Engineer: How does a nanobody grip a site where greasy helix and strand faces lie right beside charged side chains? The target is a DNA-binding protein from a Caldilineaceae bacterium, possibly just one domain of it.

Target: MHAKLPIATLTTEEWIVPSQGELEQFFAELASKLISVQQAADASGFQPSHIRNLLVTQRLLGIKLGRDWWTTRDAVEMYVQSERRPGPKTD

Starting nanobody: QVQLVETGGGLVQPGGSLRLSCTASGFTLNNFIITWYRQAPGKQRELVAVIAVGLGFTNYTDSVRGRFTISRDNTKNMVYLQMNSLKPEDTAVYYCNVFGDDSWGQGTQVTVSS

The two are predicted to dock like this:
């Protein structure tokens, strides 16, 4: 109720689970598929700065959460596939 | 710096429908998570719906599930909130926002009244 109450329900809810339900379910599903820029770099062999540039220029599918970019393993694999086979795609 | 504009509000009777639009300028929505919130007079802003635009993941607060649908139009850089079976308790100013951003537009008024 009052601002800055130290009670576990307010502080814990702000910090641990600010919303139970819809947003939590949404982010749980999303989190099961998202990988970080570093993880994408590790999986692809590209530098993290290159991955960020691909995300910023929309050549790699992803999303921005706050200041950080995120992508998916499937998106990285699709990009790497297209990079290895420039020209007509058969897959 | 993101700039979103909400449109499509109006006065409707209970049971009616409206489609709200969230239009981005200066950036593409594909890389963002877009939320719709609403605020009735004297109440706090509450979540209505959320979409990870480029990935197509969505969710809704329980009070609107089955009645509202959030979607996108890739060709127009817009996100929509289709509101069906409207009830008086849906009366509020509706806002769209980029998740994680604290800049808010003016919103669009929805009034459901006989």
């Amino acid at each position: 109720m009052h601002a800055k109450l130290p009670i576990a329900t307010l502080t814990t809810e702000e910090w641990i689970v600010p919303s139970q339900g819809e947003l939590e379910q949404f982010f749980a599903e999303l989190a099961s598929k998202l990988i970080s820029v570093q993880q994408a770099a590790d999986a692809s062999g590209f530098q993290p700065s290159h991955i960020r540039n691909l995300l910023v220029t929309q050549r790699l599918l992803g999303i921005k959460l706050g200041r950080d970019w995120w992508t998916t393993r499937d998106a990285v694999e699709m990009y790497v596939q297209s990079e290895r086979r420039p020209g007509p795609k058969t897959d | 710096q993101v700039q979103l504009v909400e449109t499509g509000g109006g006065l409707v009777q209970p049971g009616g429908s409206l489609r709200l639009s969230c239009t981005a300028s200066g950036f593409t929505l594909n890389n963002f998570i877009i939320t719709w919130y609403r605020q009735a007079p004297g109440k706090q802003r509450e979540l209505v719906a959320v979409i990870a635009v480029g990935l197509g993941f969505t969710n809704y607060t329980d009070s609107v599930r089955g009645r509202f649908t959030i979607s996108r139009d890739n060709t127009k850089n817009m996100v929509y909130l289709q509101m069906n079976s409207l009830k008086p308790e849906d009366t509020a100013v509706y806002y769209c926002n980029v998740f994680g951003d604290d800049s808010w537009g003016q919103g669009t008024q929805v009034t459901v009244s006989s």

Analyst: It has to cover the nonpolar surface without stranding polar groups away from water. Every structure and outcome here is computed, and none is measured. Numbering runs sequentially along each chain, not by an antibody scheme.

At the start, the binder's I33 lies against target F26 and F27 on a helix and I63 and L65 on a strand. Binder V50, A52, F57 and N59 gather around target F26, while binder N31 makes a backbone-to-backbone hydrogen bond with target K64. Each step is compared with the parent, the best design so far.

Engineer: What does V to A at position 50, in CDR2, do?

Analyst: It is predicted to be neutral, so the parent stays. Valine rests on target L23 and F26, whereas alanine holds no steady contact. The pose shifts, bringing binder I33 onto target L30 and binder L55 onto target L61 and T72, which may offset the loss.

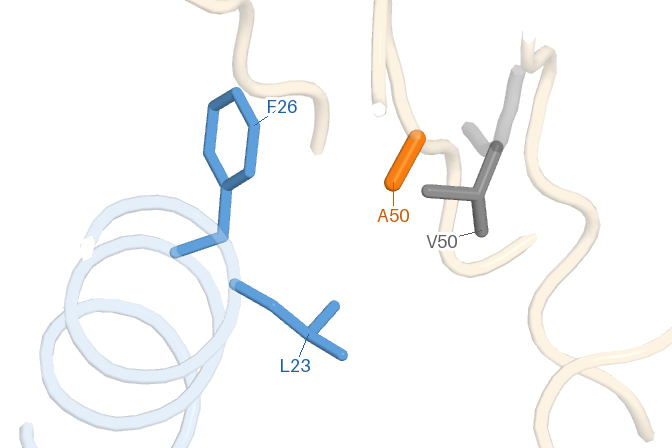
V to A at position 50 near target L23 and F26, with the old side chain gray, the new one orange and target residues blue. Throughout, dashed lines are the polar contacts of just the one model drawn; the text goes by what most predictions agree on, which may be fewer bonds.

Engineer: Take N to R at position 30, I to V at position 33 and L to S at position 55 together.

Analyst: That scores below the parent and is dropped. The variant has no reliable pose, so its contacts are unknown. Trimming the central I33 and making L55 polar could both weaken the cover over target I63, but no mutation can be singled out.

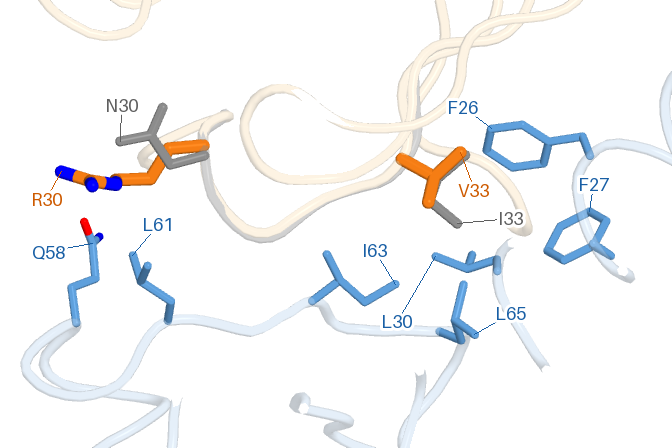
I to V at position 33 and N to R at position 30, laid onto the parent's pose, with target F26, F27, Q58 and I63.

Engineer: And F to W at position 32, I to Y at position 33 and A to F at position 52?

Analyst: This set is inferior by the score, and the parent stands. Again the complex cannot be modelled with confidence. All these side chains grow, and positions 33 and 52 already touch target F26, so crowding is a plausible guess.

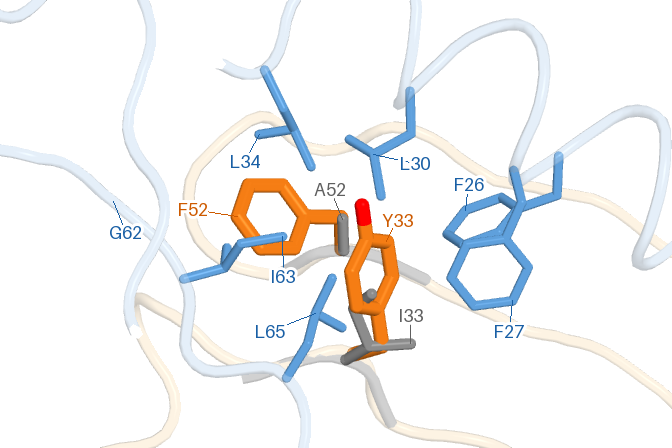
I to Y at position 33 and A to F at position 52, laid onto the parent's pose, with target F26, F27 and I63.

Engineer: What about F to Y at position 99, in CDR3?

Analyst: The mutation is predicted to be beneficial and joins the parent. Either ring sits against target F27. Tyrosine keeps that aromatic contact and adds a hydroxyl that might suit a partly exposed edge, though no new hydrogen bond appears to explain the gain.

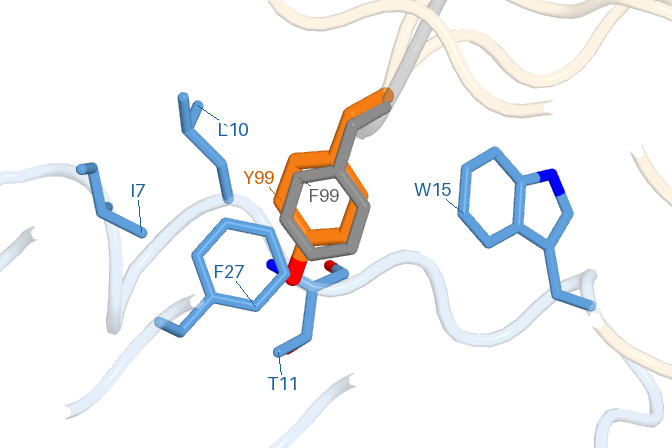
F to Y at position 99, with the old binder laid onto the new pose, near target L10, W15 and F27.

Engineer: How about F to Y at position 57, Y to W at position 99 and G to T at position 100?

Analyst: Together they score below the parent and are discarded. Tryptophan reaches target L65 as well as F27, and threonine grazes L65, but position 57 keeps target L30 while losing K33. The pose moves, taking binder I33 off target F26 and F27 and binder V50 off target L23. The added bulk may pry the central contacts apart.

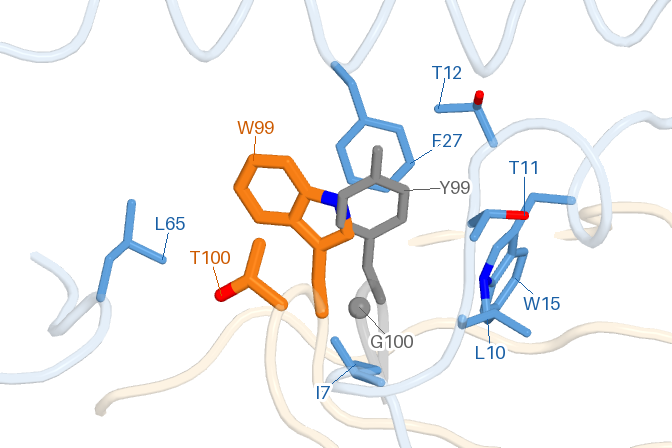
Y to W at position 99 and G to T at position 100, with target W15, F27 and L65.

Engineer: What happens with I to G at position 51, in CDR2?

Analyst: It is superior by the score and is carried forward. Both residues only brush target F26, so the effect looks indirect. In a shifted pose, binder N59 gains a hydrogen bond to target Q25 and framework T61 meets target E22, while binder N30 leaves target Q58. Glycine's flexibility may let CDR2 settle differently along the helix.

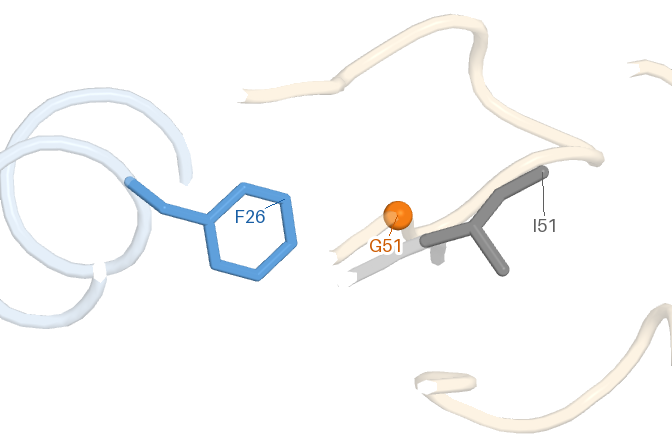
I to G at position 51, with target F26.

Engineer: And G to A at position 54, in the same loop?

Analyst: That scores above the parent and replaces it. Glycine skims target L61, and alanine skims both L61 and G62. Elsewhere, binder I33 gains target L30 and binder A52 gains target I63. Alanine restricts the backbone, so it may steady the loop in a shape that favors this nonpolar packing.

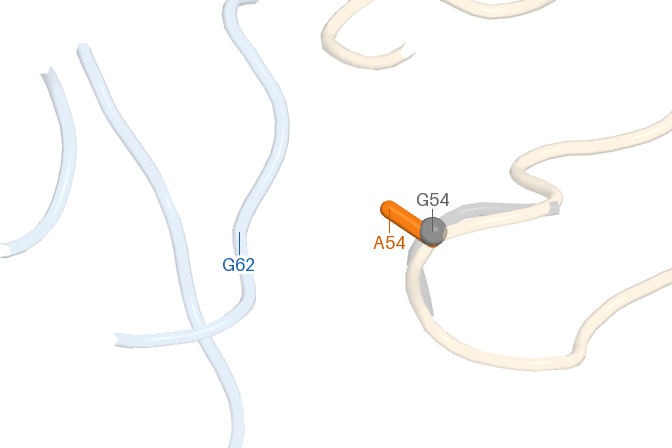
G to A at position 54, with target G62.

Engineer: Suppose we combine F to T at position 32, V to A at position 50 and F to V at position 57.

Analyst: The combination is predicted to be deleterious and is not kept. Position 32 gives up target K64, position 50 loses target L23, and position 57 retains only target L30 and K33. As the pose shifts, framework L47 moves onto target F26 and F27, which binder I33 leaves, and binder N59 loses its bond to the target E22 backbone. Shrinking these side chains together may remove too much support.

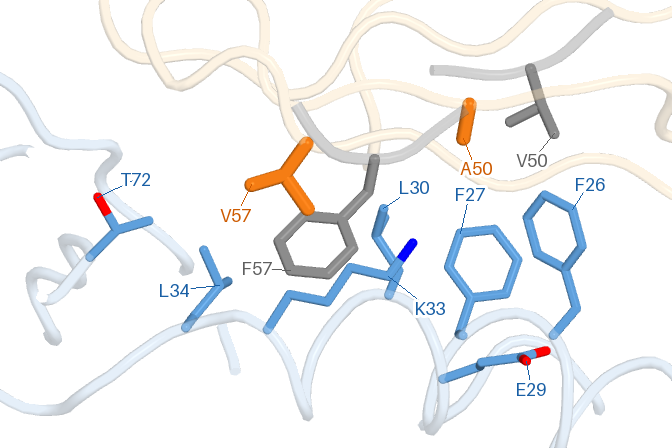
F to V at position 57 and V to A at position 50, with target F26, F27, L30 and K33.

Engineer: Consider N to K at position 31, I to L at position 33 and T to N at position 58.

Analyst: They score far below the parent, which stays. Lysine preserves the backbone bond to target K64 and the contact with W69, and adds Q58. Leucine touches the same partners as isoleucine, and position 58 still just grazes target F26. The contacts do not explain so large a drop.

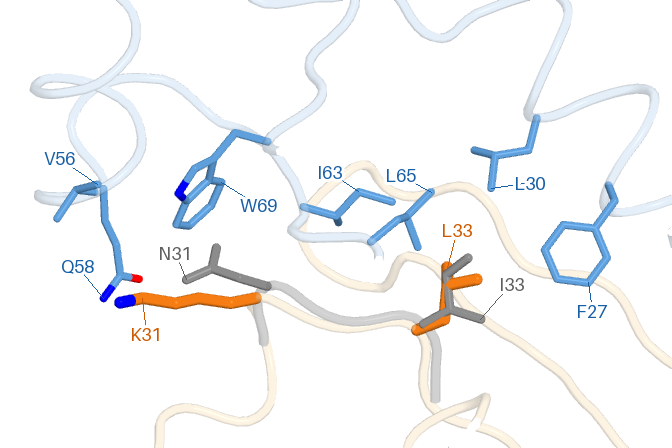
I to L at position 33 and N to K at position 31, with target F27, Q58, I63 and W69.

Engineer: What does I to L at position 33 do alone?

Analyst: It is inferior by the score and is set aside. The pose shifts, and leucine keeps target F26, F27 and L65 but loses L30 and I63. Isoleucine branches next to the backbone and leucine farther out, so shape seems to matter beyond greasiness. The drop is smaller than in the previous step, suggesting that a companion mutation there also cost something.

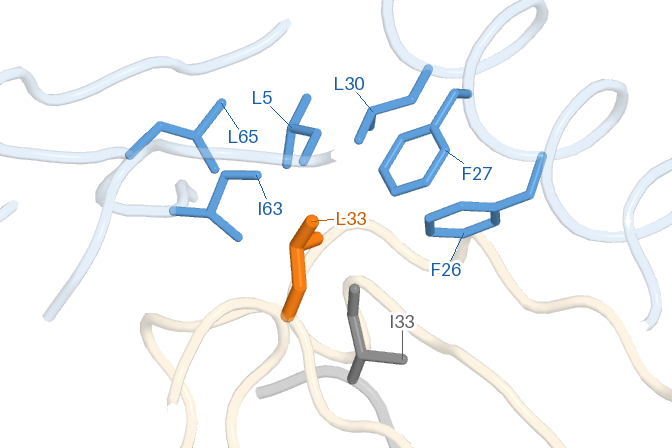
I to L at position 33, with target F26, F27, L30, I63 and L65.

Engineer: How does F to K at position 57 fare?

Analyst: The prediction is deleterious, leaving the parent unchanged. Phenylalanine spreads across target F26, E29, L30, K33 and T72. Lysine retains only L30 and puts its positive charge near target K33. Repulsion and poorer nonpolar cover probably both contribute.

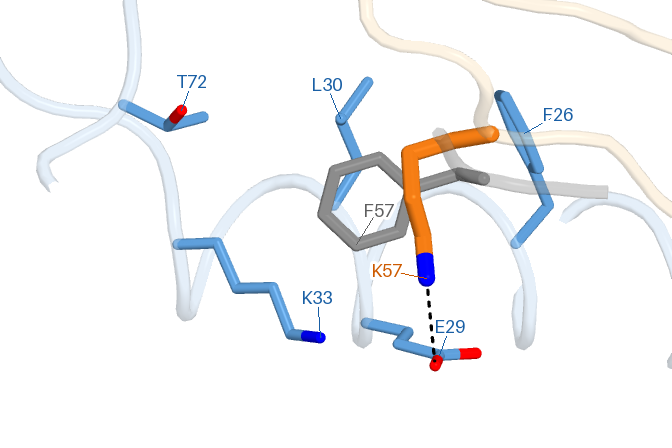
F to K at position 57, with target F26, E29, L30 and K33.

Engineer: And T to S at position 58, next door?

Analyst: It scores level with the parent and is not adopted. Either residue makes only glancing contact with target F26, so the missing methyl group probably did little at the interface.

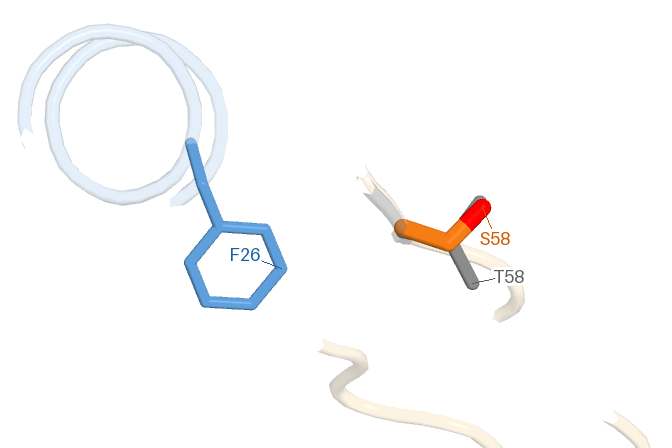
T to S at position 58, with target F26.

Engineer: What about F to V at position 57 by itself?

Analyst: This is predicted to be neutral, and the parent keeps phenylalanine. Valine lets go of target K33 and T72 but holds F26, E29 and L30. A compact, uncharged side chain apparently covers the part that matters, with no need for a ring.

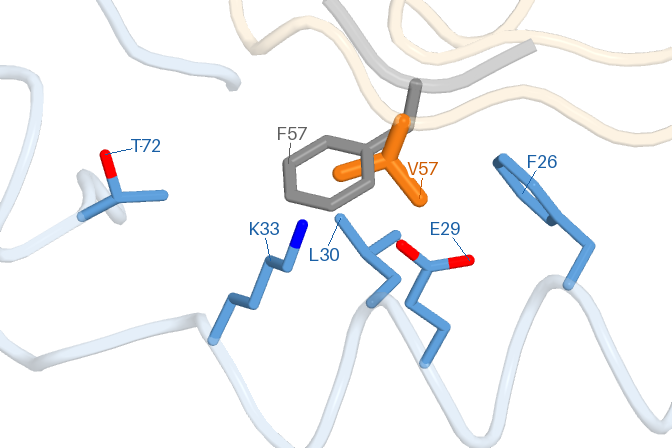
F to V at position 57, with target F26, E29, L30, K33 and T72.

Engineer: Does T to F at position 58 change anything?

Analyst: The score is about the same, so threonine stays. Even a large ring only brushes target F26, as threonine does. That suggests this side chain points mostly away from the interface.

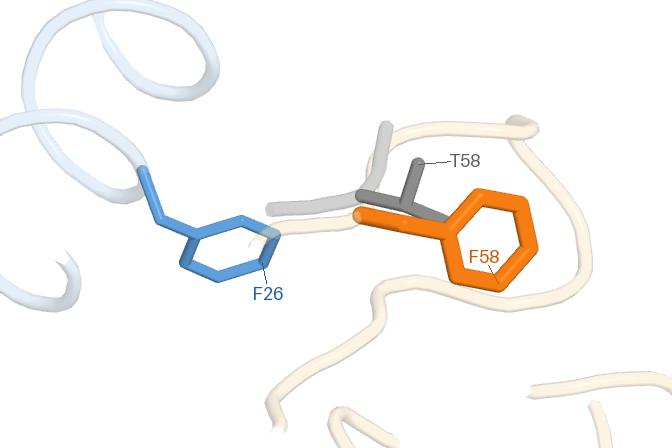
T to F at position 58, with target F26.

Engineer: Now take N to T at position 31, F to T at position 32 and F to V at position 57.

Analyst: This set is superior by the score and becomes the parent. T31 keeps the backbone bond to target K64 and the contact with W69, and adds Q58. T32 leaves target K64 and grazes I63, V57 covers target F26, E29 and L30, and binder A52 trades target I63 for F26. Valine alone was neutral, so the CDR1 mutations probably contribute, though neither is isolated. The earlier set containing T32 and V57 had A50 and N31, so the surrounding residues appear to matter.

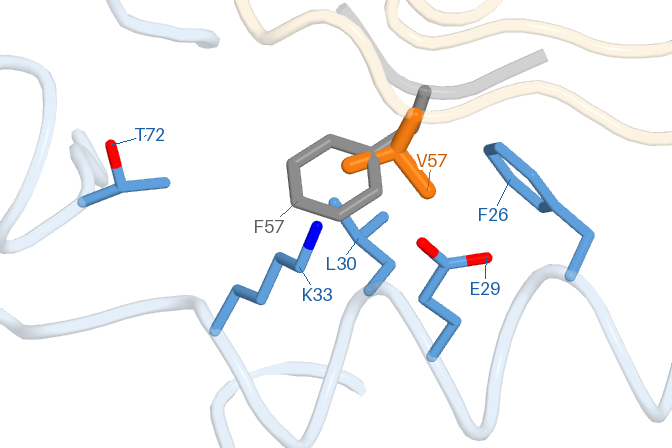
F to V at position 57, with target F26, E29 and L30 among the residues drawn.

Engineer: What does I to L at position 33 do in this parent?

Analyst: It scores far below and is dropped. Leucine exchanges target I63 for L30. Binder Y99 gains target W15, but binder A52 loses target F26, binder N59 its bond to target Q25, and binder T61 its contact with target E22. The altered branching seems to unsettle packing well beyond position 33.

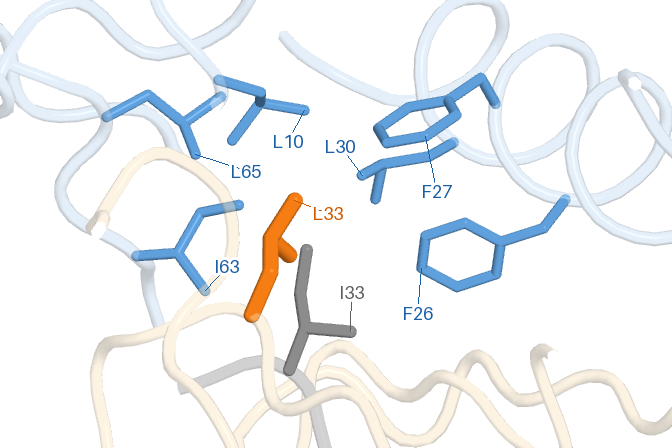
I to L at position 33, with target F26, F27, L30, I63 and L65.

Engineer: And D to N at position 102, in CDR3?

Analyst: Removing that charge is predicted to be neutral, and the parent remains. Neither residue has a lasting contact with the target, which fits the lack of effect.

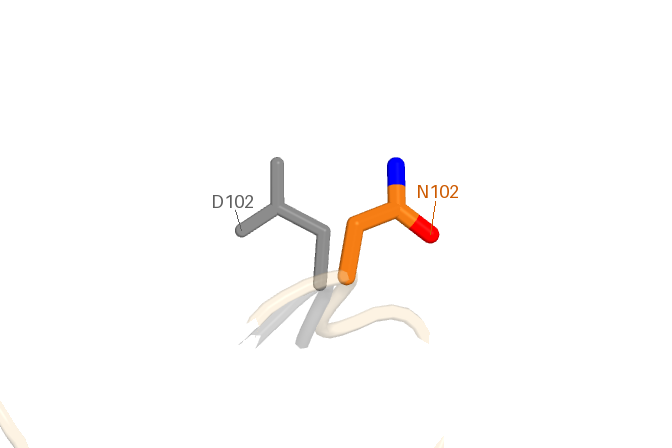
D to N at position 102, with no target residue close enough to draw.

Engineer: What about T to I at position 58?

Analyst: It scores on a par with the parent and is not taken up. Threonine grazes target F26 and E29, isoleucine only F26. Binder I33 loses target L65 and binder A52 loses target F26, without evident cost.

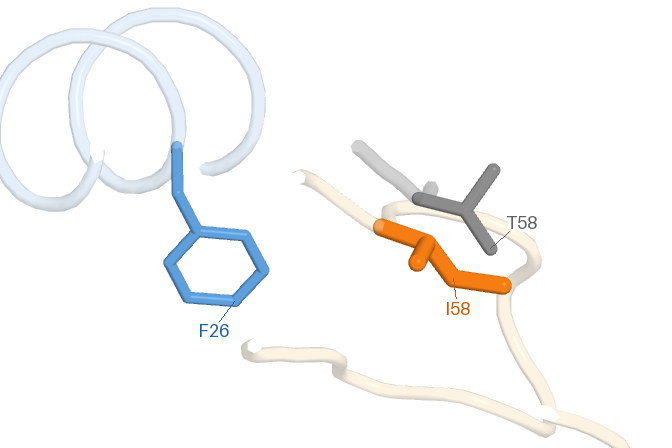
T to I at position 58, with target F26.

Engineer: Which design comes out best overall?

Analyst: The one carrying T31, T32, G51, A54, V57 and Y99. It scores far above the start, and its interface is predicted with confidence.

Final nanobody: QVQLVETGGGLVQPGGSLRLSCTASGFTLNTTIITWYRQAPGKQRELVAVGAVALGVTNYTDSVRGRFTISRDNTKNMVYLQMNSLKPEDTAVYYCNVYGDDSWGQGTQVTVSS

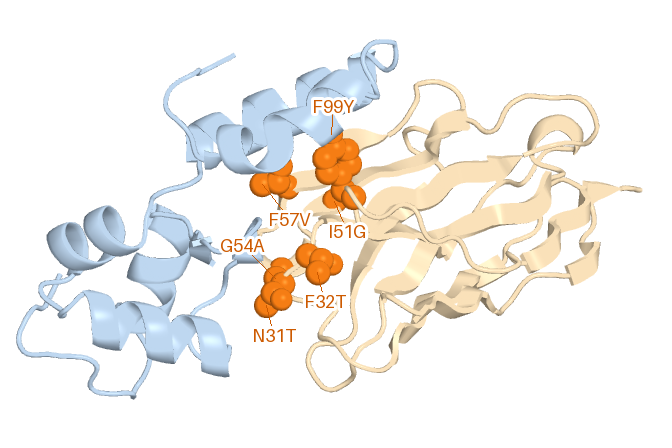
The whole final complex, with the target pale blue, the binder pale orange and side chains that differ from the start as orange spheres.

Engineer: So what does this target want from a binder?

Analyst: The predictions favor closely fitted nonpolar cover over target F26, F27, I63 and L65, centered on isoleucine at binder position 33. Binder L47, V50, A52 and L55 extend that cover from target L23 to L61. Position 57 suits valine or phenylalanine against target F26 and L30, and position 99 favors tyrosine against target F27.

At the rim, they favor keeping binder T31's backbone bond to target K64 and binder N59's bonds to target E22 and Q25. Glycine at binder position 51 and alanine at 54 seem to help through loop shape, while position 58 tolerates serine, phenylalanine or isoleucine.

They disfavor leucine at binder position 33, a positive charge at 57 beside target K33, and the tested combinations that enlarge several interface side chains at once.